# Fitting a minibinder to a replication initiator domain

The starting design is an 82-residue minibinder that lays its first helix across its target, a Replication initiator A N-terminal domain-containing protein from Bacillota.

Starting design: NEARRMLAEYAILYIMLLTFLKYKSRKLLEAMKKKGIPLEEVRRKAKLVKKVIKMIEENGEVDAEYVEKLIKDLEKSGGKVQ

Target: MENVTFDYKFYRIPKRFFKEDMFRDMTNATKVLYGILLDRKCLSDSNGDAWRDEYGITYIIFTIEEIMNLMNLGNKKVNKMLKELEEHGLIYRRHQGLGRPNKIYVYDLLKADNSNWLPKQIMFGKGSSNEKEVL

A model of the two together, with the target as the first chain:
């Protein structure tokens, strides 16, 4: 009987987190959280009912409370872990206004070229975005 | 539609890259000071980092490979954080 949903029996944690000095100052709990967020992103992509923003870009919703319950951690710890992920450029949290959970965009480090963290030809024009307003 | 999506995707990745560069370079420069690296060398590296950040912010064009090489250079100078 085929699986009706994608149900990975494990979380994938990039080996780069342990091999590259640029990631060594992330705590191990934070490295695990990345794997959990990436798993939710991959599930959303594969089901065709992914959370797509107004530009068609996949995001996830994963509240502080959900993460606290899943990882059995306190609020301050979870917030610190999310901040660590943001500071390492692995996620971007987009505010949606008062009372709504943030949209979380996850950079899939497992699909990135080891020599290129970002596509070489990414170019932003001066009028293409207002970082404070668009994001 | 496709152009709009690509532009938004680039904006998100651009923010992630800038956030990483700003955070990591600050921590590495602080580590260099703590390890006793001569202040003149730390200041020279800091000036280079500031110039790169300013170029990225003003022009909106960045080679991610170049950013990673800059971070690795700071790490080789004794700025590793652990």
């Amino acid at each position: 009987m085929e699986n009706v949903t994608f149900d990975y029996k494990f979380y994938r944690i990039p080996k780069r987190f342990f091999k590259e000095d640029m990631f060594r100052d992330m705590t191990n709990a934070t490295k695990v959280l990345y794997g959990i967020l990436l798993d939710r992103k991959c599930l959303s992509d594969s089901n065709g009912d992914a959370w797509r923003d107004e530009y068609g870009i996949t995001y996830i919703i994963f509240t502080i409370e959900e993460i606290m319950n899943l990882m059995n951690l306190g609020n301050k710890k979870v917030n610190k872990m999310l901040k660590e992920l943001e500071e390492h450029g692995l996620i971007y949290r987009r505010h949606q206004g008062l009372g709504r959970p943030n949209k979380i965009y996850v950079y899939d480090l497992l699909k990135a070229d080891n020599s290129n963290w970002l596509p070489k030809q990414i170019m932003f024009g001066k009028g293409s975005s207002n970082e404070k307003e668009v994001l | 539609n496709e152009a709009r999506r690509m532009l938004a995707e680039y904006a998100i990745l651009y923010i992630m890259l800038l956030t990483f560069l700003k955070y990591k370079s600050r921590k590495l420069l602080e580590a260099m000071k703590k390890k006793g690296i001569p202040l003149e060398e730390v200041r020279r590296k800091a000036k280079l980092v500031k110039k790169v950040i300013k170029m990225i912010e003003e022009n909106g064009e960045v080679d991610a490979e170049y950013v990673e090489k800059l971070i690795k250079d700071l790490e080789k100078s004794g700025g590793k954080v652990q």

Every structure and outcome here comes from computation rather than measurement.

Target residues are always labelled as such; all others are the binder's. Early in the first helix, R4, R5 and A8 rest against target Y55. Midway, I12, I15 and M16 cover a strand surface formed by target Y92 and Y105. Farther along, F20 meets target M22 and H88, while Y23 and K24 make polar contacts with target D25. Each mutant is built on and compared with the current lead, initially this design.

## The middle and far end of the first helix

Neither L18 nor the loop residue K80 keeps contact with the target. What is the expected binding outcome of L18→N + K80→N?

Result: Probably much diminished binding. The mutant cannot be placed reliably on the target. Asparagine suits helices poorly and may destabilize this one at position 18, but neither edit is tested alone.

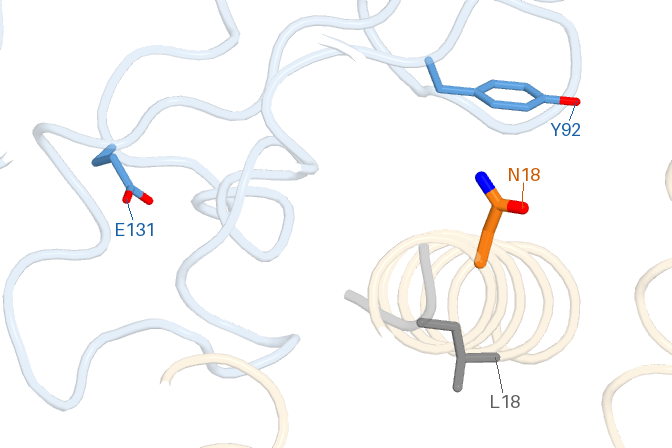
L18→N with target Y92 and E131; close-ups show the old side chain in gray, the new in orange and target residues in blue. These views use one predicted model apiece and draw its polar contacts as dashes; the description keeps to bonds found in a majority of the models.

M16 nestles among target G89, I91, Y92 and Y105, while E68, in the second helix, grazes target S115 and N116. How would you summarize the binding consequence of M16→Q + E68→K?

Result: Greatly reduced predicted binding, with no dependable arrangement of the complex. Burying a polar amide in place of methionine is a plausible cause, though E68→K may contribute.

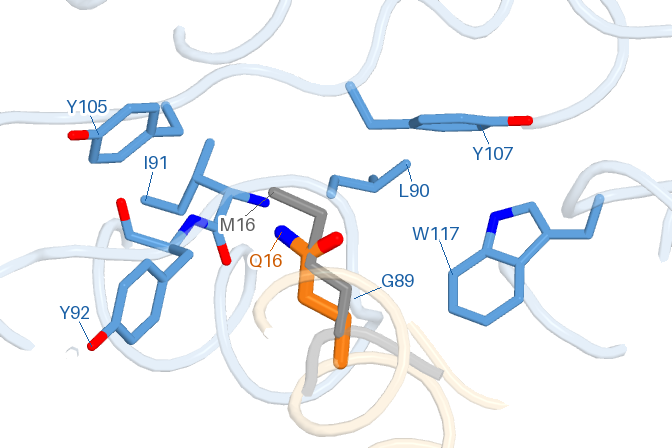
M16→Q, overlaid on the earlier pose, with target G89, I91, Y92 and Y105.

K24 lies against target M22, hydrogen-bonds to its backbone and forms a salt bridge with target D25. What is the expected affinity change for K24→R?

Result: A predicted increase, making this mutant the current lead. R24 keeps the packing and salt bridge but bonds to the backbone of target D21 instead. The binder shifts, bringing L7 onto target F124 and easing R5 off target Y55. Arginine's longer reach and extra hydrogen-bond donors probably suit this acidic patch.

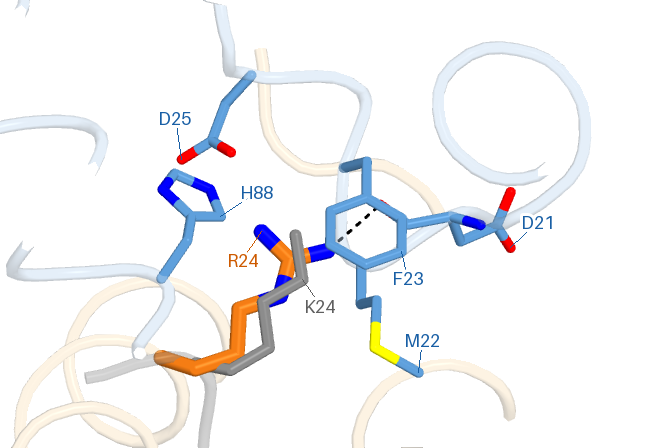
K24→R with target D21, M22 and D25.

F20 now sits among target M22, H88 and W117. What binding outcome would you expect from F20→L?

Result: Probably far weaker binding, and the binder's position becomes uncertain. Leucine is also hydrophobic, so the site seems to need the size or flat face of the ring.

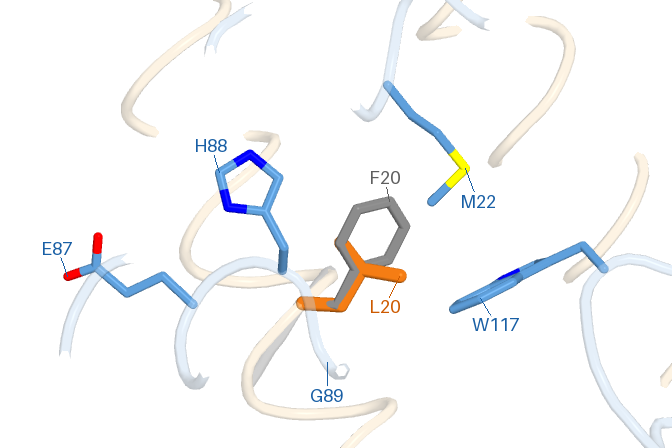
F20→L with target M22, H88 and W117.

## The early turns of the first helix

R5 only brushes target Y55, G56 and I57. What does R5→G mean for binding?

Result: Sharply reduced predicted binding. G5 still skims target Y55 and I57, but the binder moves, separating L7 from target F124, L13 from target L118 and M16 from target Y107. Flexible glycine may loosen the helix that aligns these side chains.

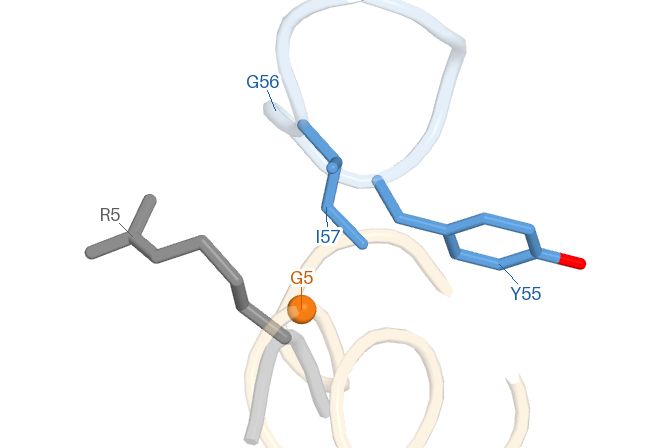
R5→G with target Y55, G56 and I57.

I12 presses against target I57 and Y105. What affinity change is expected for I12→Y?

Result: A large predicted decrease. No convincing complex emerges, perhaps because tyrosine is too bulky for the space between helix and target.

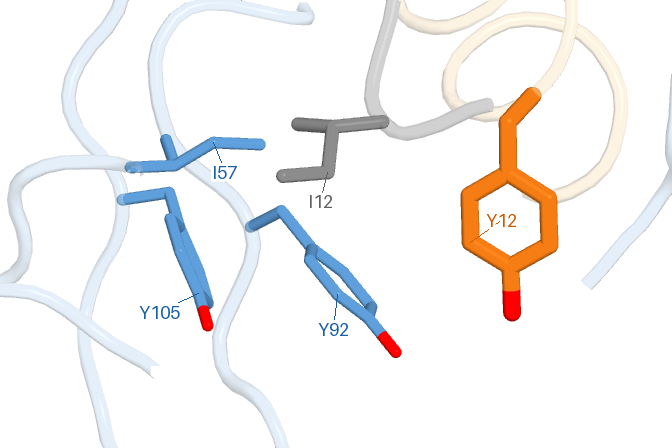
I12→Y, overlaid on the earlier pose, with target I57, Y92 and Y105.

L7 contacts target F124, and A8 contacts target Y55. What is the likely outcome of L7→F + A8→S?

Result: Probably diminished binding. S8 stays against target Y55, but F7 finds no lasting partner. A shift costs R24 its salt bridge and parts L13 from target L118 and M16 from target Y107. Either the larger ring or serine's weaker helix preference could be responsible.

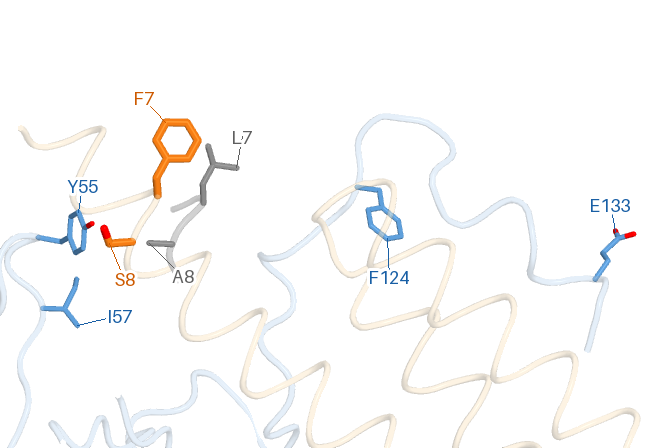
L7→F + A8→S with target Y55, I57 and F124.

Consider L7 by itself, still against target F124 in the current lead. What is the binding consequence of L7→V?

Result: Essentially unaltered predicted binding, so leucine stays. V7 only grazes target F124 and Y10 leaves it, while R5 regains target Y55. Close packing against target F124 appears dispensable.

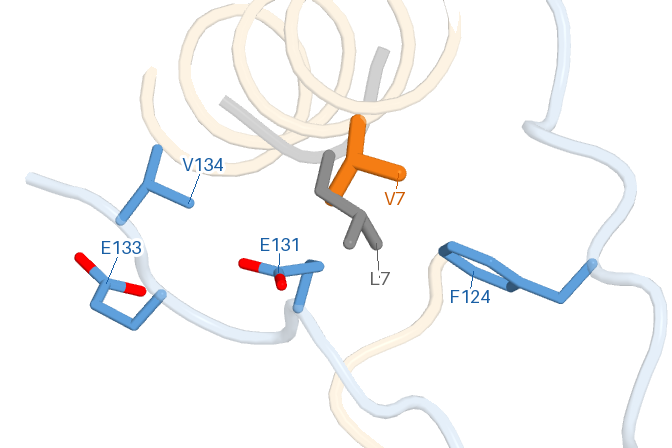
L7→V with target F124, E131, E133 and V134.

## The hydrophobic center and its rim

F20 occupies the site lined by target M22, H88 and W117; E61, in the second helix, has no regular target partner. How should affinity change with F20→G + E61→H?

Result: A steep predicted decrease, leaving no trustworthy placement. Losing the ring is the likely cause, given the leucine mutant, although the effect of E61→H is not separated out.

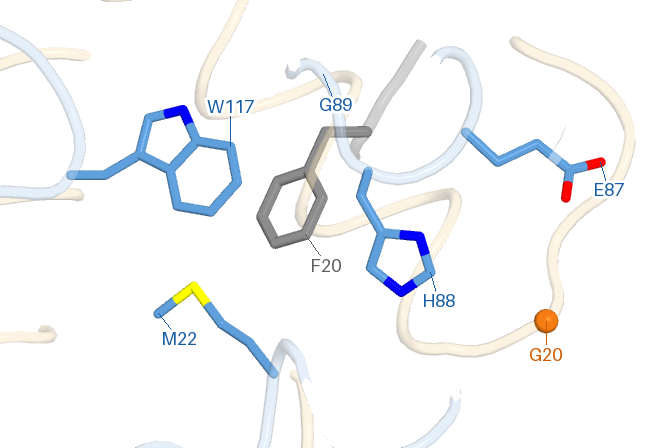
F20→G, overlaid on the earlier pose, with target M22, H88 and W117.

L13 leans on target loop residues L118 and I122. What is the expected binding outcome of L13→E?

Result: Probably much diminished binding. The binder adopts a different pose, with E13 against target Y107. A negative charge may be poorly accommodated beside this hydrophobic patch.

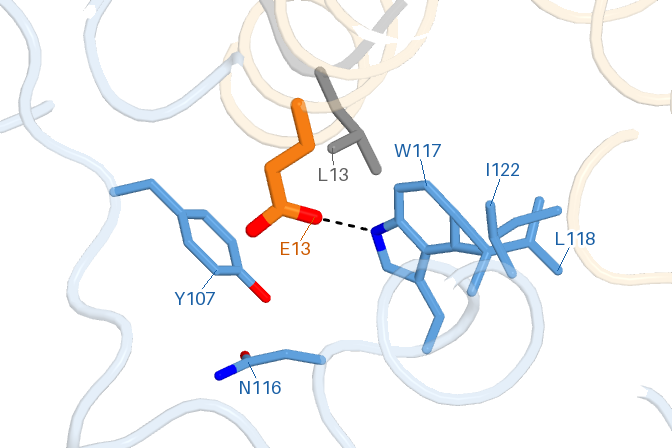
L13→E with target Y107, L118 and I122.

Y23 hydrogen-bonds to target D25 and rests on target E87 and H88, while K80 makes no sustained contact. What do Y23→R + K80→E do to binding?

Result: Greatly reduced predicted binding, with the complex poorly defined. Despite the nearby acids, arginine apparently cannot replace tyrosine's ring and hydroxyl, though K80→E could share the blame.

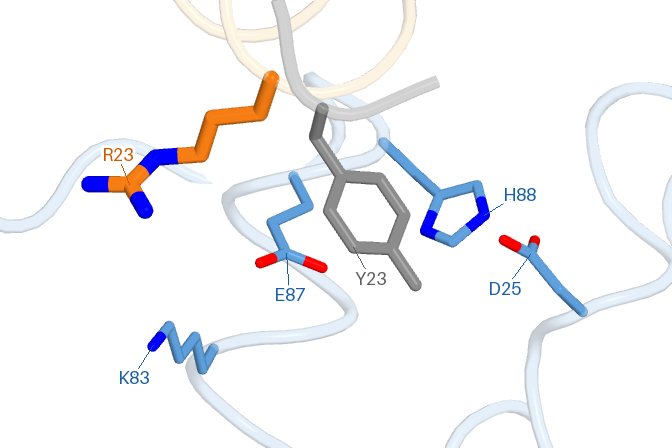
Y23→R with target D25, K83, E87 and H88.

I12 touches target I57 and Y105, and R24 engages target D21, M22 and D25. What is the expected affinity change for I12→A + R24→V?

Result: A large predicted decrease, and the binder finds no clear seat. Alanine may leave a gap, and valine cannot make arginine's polar contacts; either could suffice.

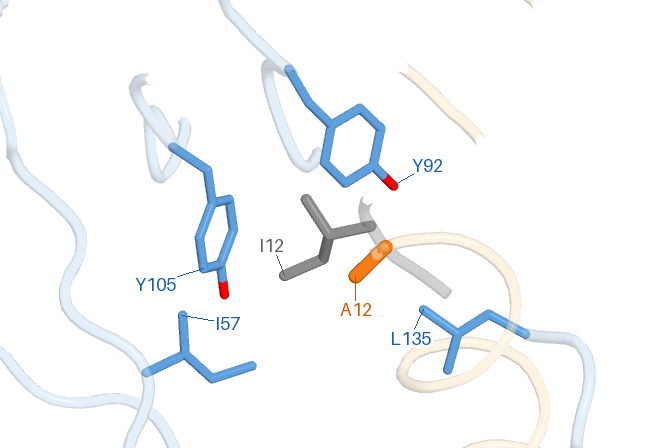
I12→A, overlaid on the earlier pose, with target I57, Y92 and Y105.

L13 meets target L118 and I122, while T19 lightly touches target E86 and E87. What outcome would you expect from L13→K + T19→N?

Result: Probably far weaker binding. K13 just reaches target Y107, and N19 keeps threonine's faint contacts. A8 gains target I57 and Y23 settles against target D25, but R24 loses its salt bridge. Lysine may fit poorly, or asparagine may weaken the helix.

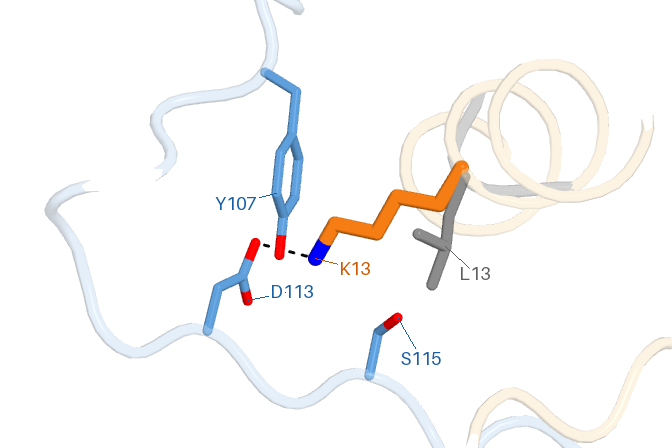
L13→K, with the old binder overlaid on the new pose, beside target Y107, D113 and S115.

Start again from L13 against target L118 and I122. How would you summarize the binding consequence of L13→R?

Result: Enhanced predicted binding, and R13 joins R24 in the current lead. R13 only brushes target I122; Y23 moves against target D25, and R24 loses its salt bridge. These contacts do not explain the gain. Arginine may suit this rim better than glutamate, but the lysine mutant, with its second edit, cautions against crediting charge alone.

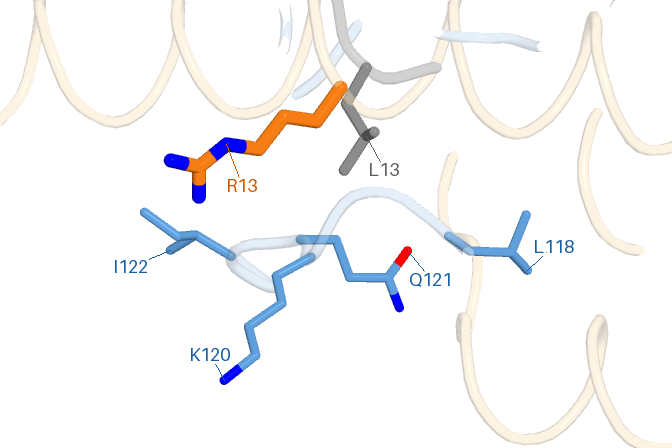
L13→R with target L118, K120, Q121 and I122.

## The second helix and the acidic patch

D63 and E65 lie in the second helix, neither in consistent contact with the target. What affinity change is expected for D63→M + E65→K?

Result: A predicted increase, and both edits enter the current lead. Neither new residue engages the target, but the binder shifts. F20 gains target G89, and R24 bonds to the backbone of target M22 and recovers its salt bridge with target D25. Y10 leaves target I122 and F124, and L17 leaves target L118. The benefit is presumably indirect, through helix stability or reduced negative charge, and cannot be assigned to either edit.

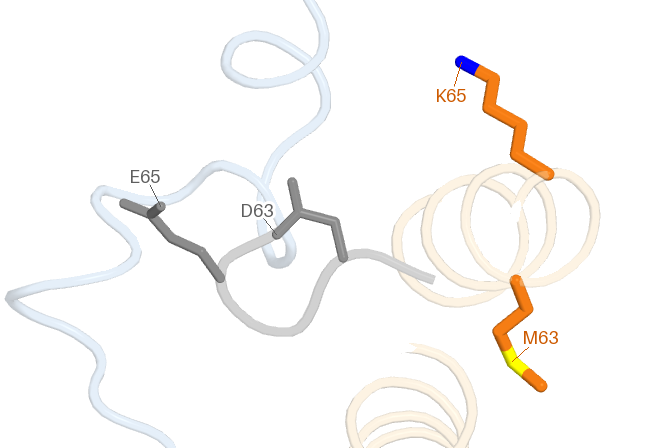
D63→M + E65→K, with the old binder overlaid on the new pose and no target residue near enough to draw.

Y23 now lies against target D25, E87 and H88, hydrogen-bonding to the first. What is the expected binding outcome of Y23→K?

Result: Probably much diminished binding. K23 retains only target E87. F20 slips from target G89, R26 loses a salt bridge with target E87, and R44 loses its packing against target D21. As with arginine here, positive charge seems a poor substitute for a ring that both packs and hydrogen-bonds.

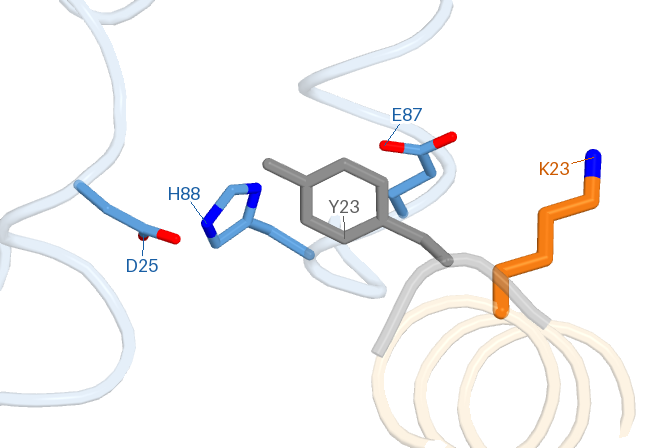
Y23→K with target D25, E87 and H88.

## The whole interface

The best design carries L13→R + K24→R + D63→M + E65→K and is predicted to bind far better than the start.

Final design: NEARRMLAEYAIRYIMLLTFLKYRSRKLLEAMKKKGIPLEEVRRKAKLVKKVIKMIEENGEVMAKYVEKLIKDLEKSGGKVQ

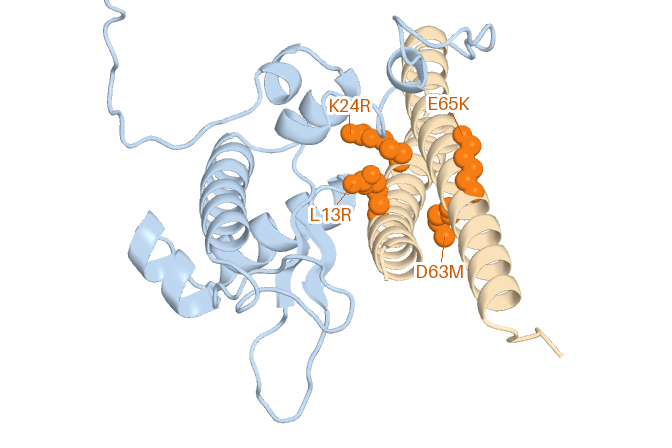
The final complex, with the target pale blue, the binder pale orange and side chains that differ from the start as orange spheres.

What does this target want? The predictions favor a helix with a closely fitted hydrophobic face: medium-sized I12 and flexible, nonpolar M16 against target Y92 and Y105, and aromatic F20 among target M22, H88 and W117. Beside target D25, they favor tyrosine at 23 and arginine at 24. Arginine also suits position 13, where it ends up against target Y107. The second helix adds R44, L48, K51 and M55 around target D21 and M22, and the design fares better with the acidic pair at 63 and 65 replaced.

Position 7 tolerates valine. The predictions disfavor shrinking F20, enlarging I12, trading Y23 for a basic residue, or placing glutamate at 13 or glycine at 5. Paired edits also suggest, less firmly, keeping asparagine out of the first helix and polar side chains away from position 16.